# Recognition of a DUF3601 protein by a minibinder

The target is a DUF3601 domain-containing protein from Mucilaginibacter.

Target sequence: MSSDEFNKLGYHKKTEAVLTGTFLADRLTDHFYVKLYNLDNFYIEVFFDDRSHLIVKFRAFEHTLFVLPYLEEVKIAV

Starting binder: STLTEILNYALRVLNAIRNPATSPADKRRKKRKLGFAMKVAKSAAKEQPSPMTDKQKSLFSKLDAADAEIKANQ

Here is the predicted structure of the unmutated complex.
Amino acid sequence: MSSDEFNKLGYHKKTEAVLTGTFLADRLTDHFYVKLYNLDNFYIEVFFDDRSHLIVKFRAFEHTLFVLPYLEEVKIAV
Amino acid sequence: STLTEILNYALRVLNAIRNPATSPADKRRKKRKLGFAMKVAKSAAKEQPSPMTDKQKSLFSKLDAADAEIKANQ
Repeated sequence: MSSDEFNKLGYHKKTEAVLTGTFLADRLTDHFYVKLYNLDNFYIEVFFDDRSHLIVKFRAFEHTLFVLPYLEEVKIAV
Repeated sequence: STLTEILNYALRVLNAIRNPATSPADKRRKKRKLGFAMKVAKSAAKEQPSPMTDKQKSLFSKLDAADAEIKANQ
């Protein structure tokens, strides 16, 4: 599956596709808990509302640059 | 480069694993982070437009070997 094909899926099908992928990492933002997965040749972020624990959105990307926020010490090491 | 940033992070994680002052719980957590960093580094290496530099190859090889040793001893 490509990232473009993933983006065209409905939310239920997106959830099913993410579960076939590999969990890599998570991070906490001000308002979201975000899980990072690898599926095929791309990445998927799953955004959960931190209060309700419901999925708010999905974000697919291909470039590993966008994985850097999941490395805990990147900002601190500066 | 993205690869260099990931490799530098992985090196800091490895140094923390090898530090005698690091608690056993933190060492276990850092070992998982090293594995994650090496998986991501492999992807970053495939993505970059140029071949790895000699410095990147050396650091990647050293970190990959250390990660493998840690996994074998668990």

Nothing here has been measured in an assay: every structure and every effect on binding is a model's prediction.

## The face against the target's helix

The double substitution E5Q/I6Y is worth a look, because it is predicted to improve binding. Both positions lie in the binder's first helix. E5 only grazes target L68, whereas Q5 packs against it. Y6 keeps the isoleucine's contacts with target L68 and L71, adds T64 and V67, and hydrogen-bonds to the backbone of T64 and L68. Either the wider coverage or the removal of a charge beside a leucine could help. This mutant becomes the baseline, the design on which further substitutions are made.

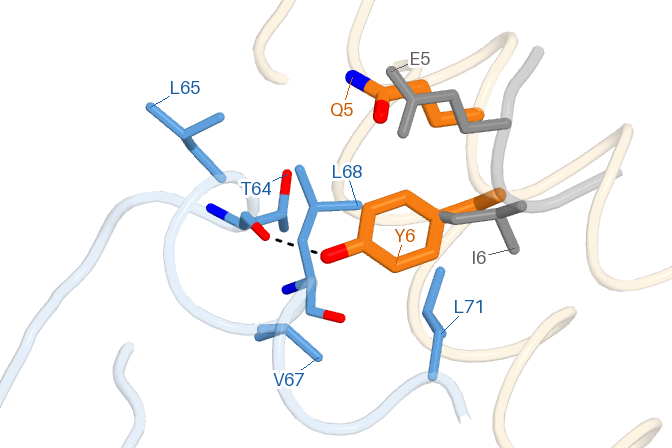
I6Y and E5Q, with old side chains in gray, new ones in orange, and target T64, L65, V67, L68 and L71 in blue. Here and below, any dashes link polar atoms that lie close in one sampled model; the description keeps to bonds found in a majority of the models.

With Y9L/N19M on the binder, predicted affinity falls far below the baseline, and no reliable bound arrangement emerges. In the baseline, Y9 of the first helix rests on target L71 and V74, and loop residue N19 on target I76. Leucine may be too small to replace the ring, though the loop substitution could also be responsible.

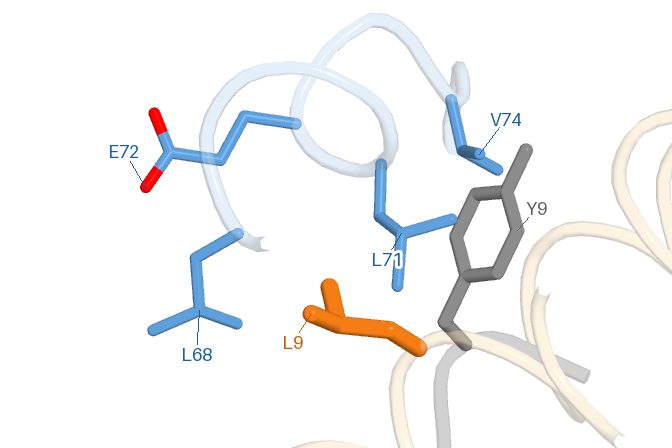
Y9L beside target L68, L71, E72 and V74.

The V13I/V40Y mutant's modelled grip on the target is much looser than before, and its placement is uncertain. Binder V13 only brushes target V74, while V40, in the second helix, sits against target T64 and V67. A tyrosine plausibly overfills the space that valine occupies.

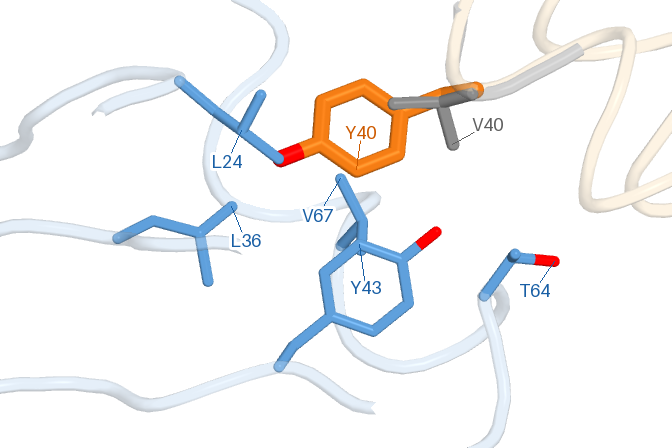
V40Y laid onto the baseline's pose, among target L24, L36, Y43, T64 and V67.

Engineered into the baseline, K39H/V40S greatly loosens predicted binding and leaves no convincing complex. Binder K39 had lain against target L24 and N38. Histidine may not reproduce the lysine's reach, and serine offers target V67 less nonpolar surface than valine does.

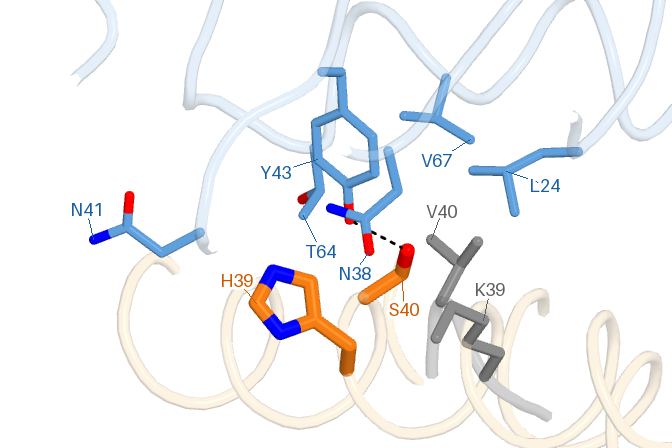
V40S and K39H near target L24, N38, Y43, T64 and V67.

## Where the target's strands meet its helix

Y6I/K39F merits attention, because it is predicted to improve binding greatly. Restoring isoleucine at binder position 6 gives up the backbone hydrogen bonds and leaves packing only on target L71. F39 meets the same target residues as the lysine, L24 and N38, and nearby binder F36 gains target L36. Some packing on target H63 and T64 is lost. A nonpolar ring probably suits L24 better than a charged chain, although the two substitutions are not tested apart. The new baseline carries Q5, I6 and F39.

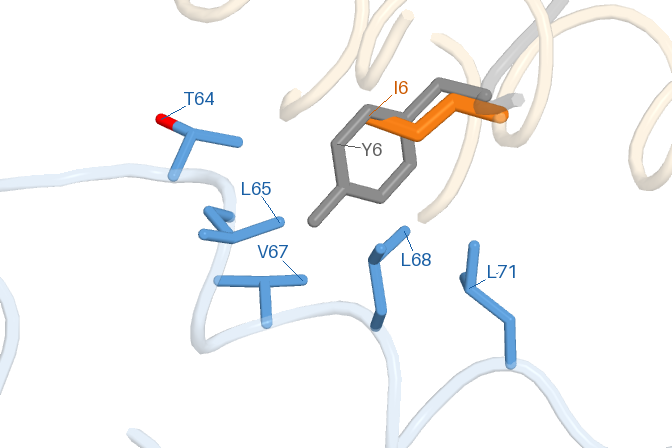
Y6I beside target T64, V67, L68 and L71.

With Y9H/F36L on the binder, computed affinity drops sharply from the baseline. H9 still meets target L71 and adds a hydrogen bond to its backbone. Binder F36, however, had spanned target L24, A25, L36, V67, Y70 and L71, and the leucine reaches only L24 and L71. This thinner bridge between strands and helix is a likely cause.

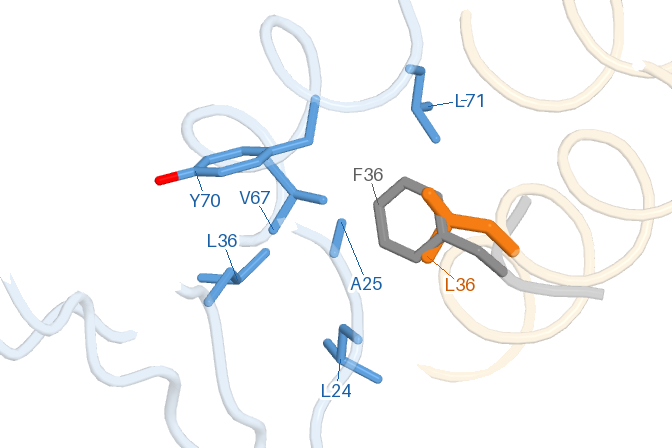
F36L among target L24, A25, L36, V67, Y70 and L71.

The V13L/F39M mutant's predicted grip is far looser than the baseline's, with no dependable docking. Binder V13 has no lasting target contact in the baseline, so suspicion falls on the loss of the F39 ring from target L24 and N38. An indirect effect of L13 on the binder's fold remains possible.

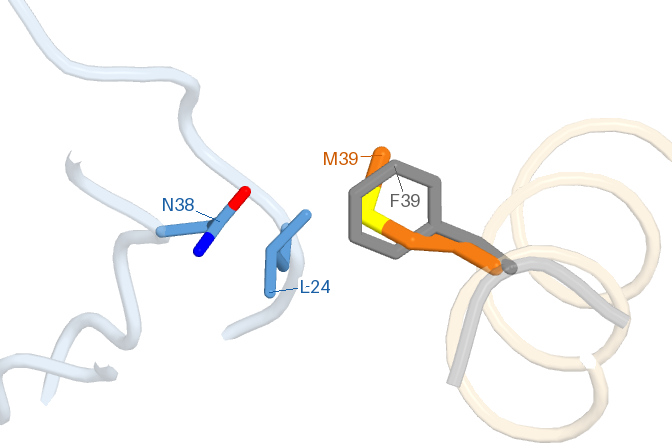
F39M next to target L24 and N38.

Introduced into the baseline, Y9E/E47N is expected to loosen binding severely, and the binder finds no clear seat. Y9 had covered target L71, while E47, in the second helix, hydrogen-bonded to both the side chain and backbone of target T64. A carboxylate is a poor partner for leucine, and the shorter, neutral asparagine may fail to hold the threonine.

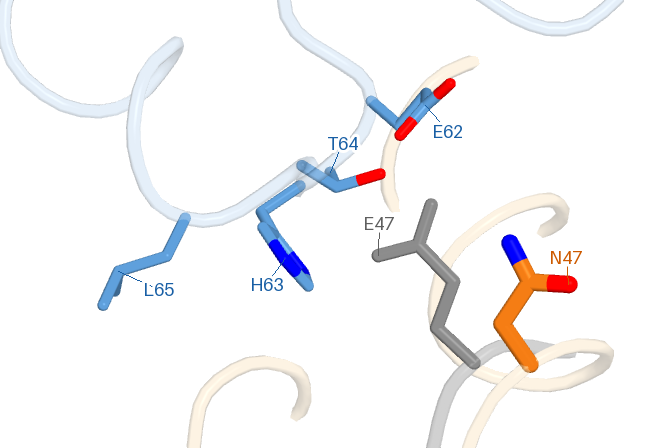
E47N by target E62, H63, T64 and L65.

Y9D/E47S is worth comparing, because it is predicted to impair binding greatly as well. The same contacts with target L71 and T64 are at stake, and again no trustworthy complex forms. Aspartate presumably cannot stand in for a ring, and serine, though able to hydrogen-bond, lacks glutamate's length.

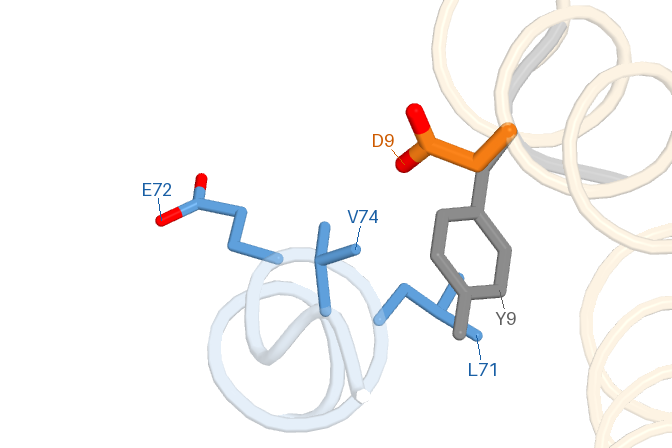
Y9D near target L71, E72 and V74.

With F36Y/E47D on the binder, modelled affinity is far below the baseline and the binding mode is unresolved. Both substitutions look conservative. Yet the first adds a hydroxyl within the largely nonpolar patch around target L24 and V67, and the second shortens the carboxylate's reach toward target T64. Either could spoil a close fit.

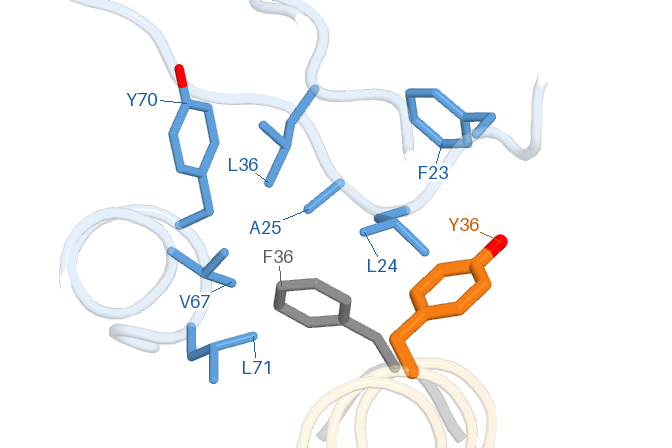
F36Y among target L24, A25, L36, V67, Y70 and L71.

The R12K/F36Y mutant's computed grip is also much looser than the baseline's. Binder position 12, in the first helix, goes from no stable contact to a glancing one with target E73. Y36 lies on target F23 and L24, losing the phenylalanine's contacts with A25, L36, V67, Y70 and L71. This suggests that the patch cannot accommodate the hydroxyl.

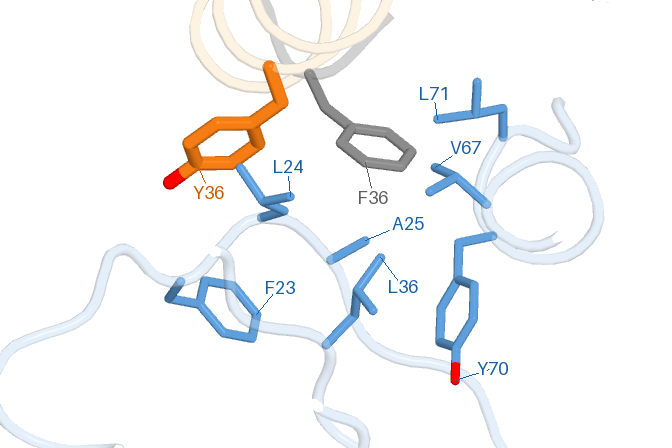
F36Y with target F23, L24, A25, L36, V67, Y70 and L71.

Built into the baseline, R32K/F39K loosens predicted binding by a wide margin. Neither residue at binder position 32 engages the target steadily. K39 merely skims target T22, L24 and N38 in place of the ring's packing, and binder F36 loses target L36. The F39 ring may therefore both cover its own site and help seat its neighbour.

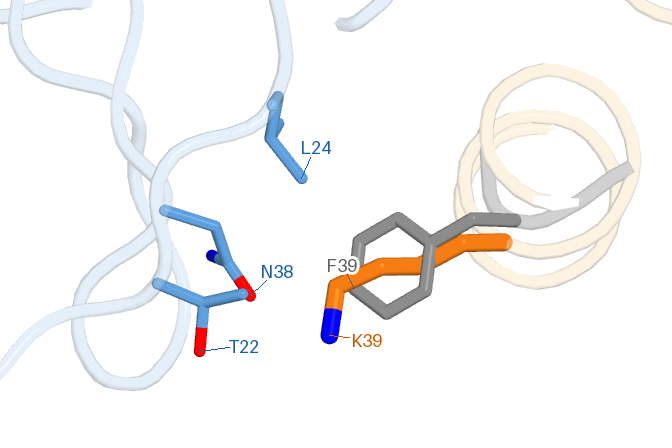
F39K beside target T22, L24 and N38.

Y9E/F39A deserves a look, because it is expected to impair binding heavily. It takes one ring off target L71 and another off target L24 and N38, and no credible bound structure remains. Lost nonpolar packing on both binder helices is the probable explanation.

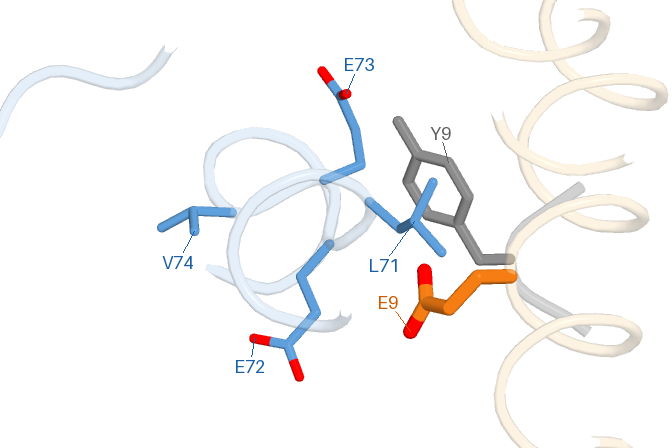
Y9E near target L71, E72, E73 and V74.

## The rim and its flanking loops

With K30Y/S43R on the binder's second helix, predicted affinity rises above the baseline. K30 scarcely reaches target K75, whereas Y30 rests on V74 in the same loop and hydrogen-bonds to the K75 backbone. S43 only grazes target Y43 and T64, whereas R43 hydrogen-bonds to target N38 and lies along N41 and Y43. Both seem to turn marginal contacts into useful ones, so neither takes sole credit. Both enter the baseline.

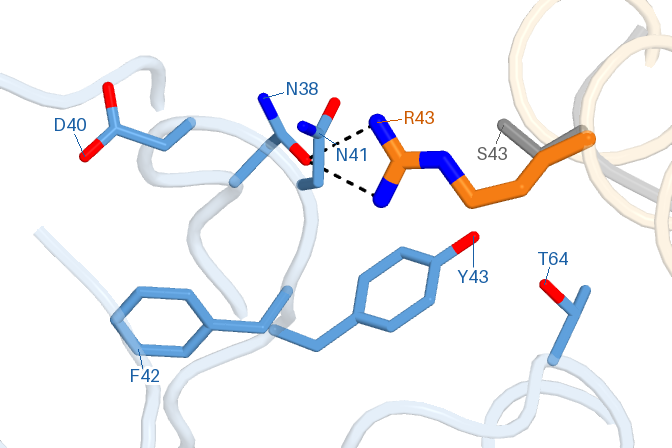
S43R among target N38, N41, Y43 and T64.

The Y9M/F39M mutant's predicted grip is much looser than that of this new baseline. M9 keeps target L71 but loses E72, and M39 keeps target L24 but loses N38. Binder R43 also slips off target N41. Methionine is nonpolar, so the result hints that a flat, rigid ring matters at one or both positions.

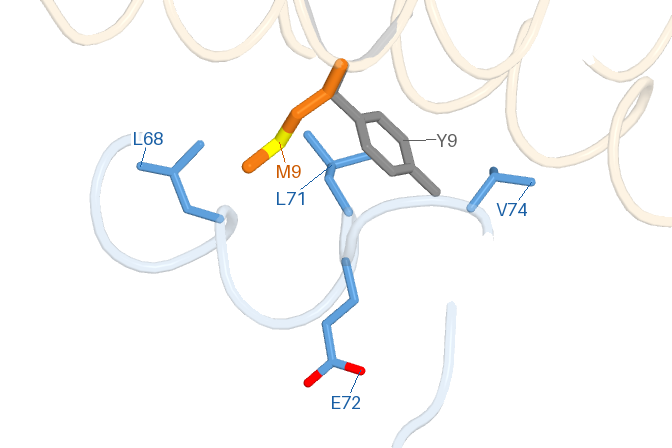
Y9M beside target L68, L71, E72 and V74.

Engineered into the baseline, K33Y/A44R greatly loosens modelled binding. In the second helix, Y33 trades the lysine's salt bridge with target E72 for packing on E72 and V74. A44 fits against target T64, while the much larger arginine only brushes T64 and L65. New backbone hydrogen bonds elsewhere come with lost packing at binder T2, Q5 and V40. The missing charge pair or crowding near T64 could explain the decline.

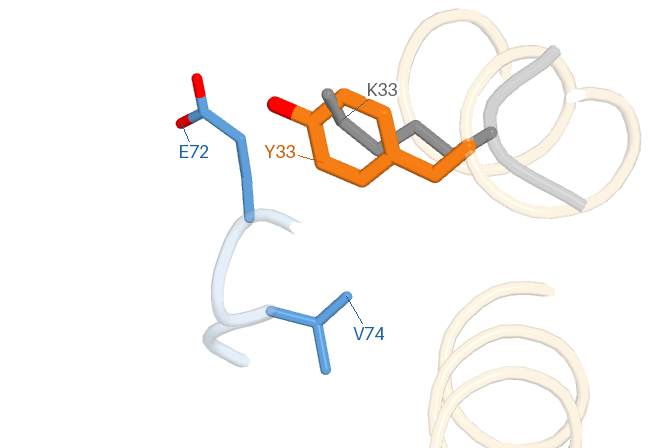
K33Y next to target E72 and V74.

I6E/R43Y is worth examining, because it is predicted to impair binding greatly. In the baseline, I6 lightly touches target T64, L68 and L71, and R43 bonds to target N38. The mutant docks differently: E6 forms a salt bridge with target K35 and a hydrogen bond with target Y37, and binder Y43 rests on target T15 and L19. A charge near the leucines, or the loss of arginine's contacts, may disfavor the original site.

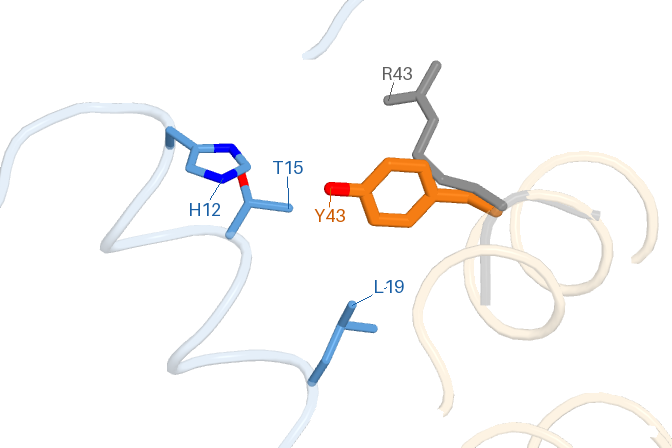
R43Y with the old binder laid onto the new pose, near target H12, T15 and L19.

## The interface as a whole

The best design is the K30Y/S43R mutant, which also carries E5Q and K39F. It is predicted to bind far better than the starting binder, through a confidently modelled interface.

Final binder: STLTQILNYALRVLNAIRNPATSPADKRRYKRKLGFAMFVAKRAAKEQPSPMTDKQKSLFSKLDAADAEIKANQ

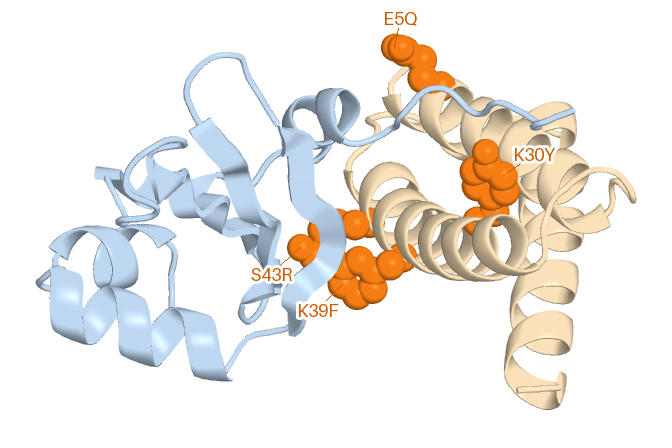
The final complex, with the target in pale blue, the binder in pale orange, and the side chains changed by E5Q, K30Y, K39F and S43R as orange spheres.

Because every mutant pairs two substitutions, preferences at single positions are inferences. The predictions favor an aromatic core on the binder: F36 across the nonpolar patch between the target's strands and helix, F39 on target L24 and N38, and Y9 on target L71 and E72. Beside it they favor compact nonpolar side chains, with V40 against target Y43 and V67, and A44 against target T64.

At the rim, they favor side chains long enough to reach specific partners: binder E47 for hydrogen bonds to target T64, R43 for target N38, K33 for the charge of target E72, and Y30 for target V74 and the K75 backbone. A neutral Q5 appears to suit target L68.

The predictions argue against replacing the core rings with smaller, flexible or charged side chains, adding a hydroxyl to binder F36, or shortening binder E47. They also disfavor bulk at binder positions 40 and 44, serine at 40, and acidic side chains at 6 and 9, which face the target's leucines.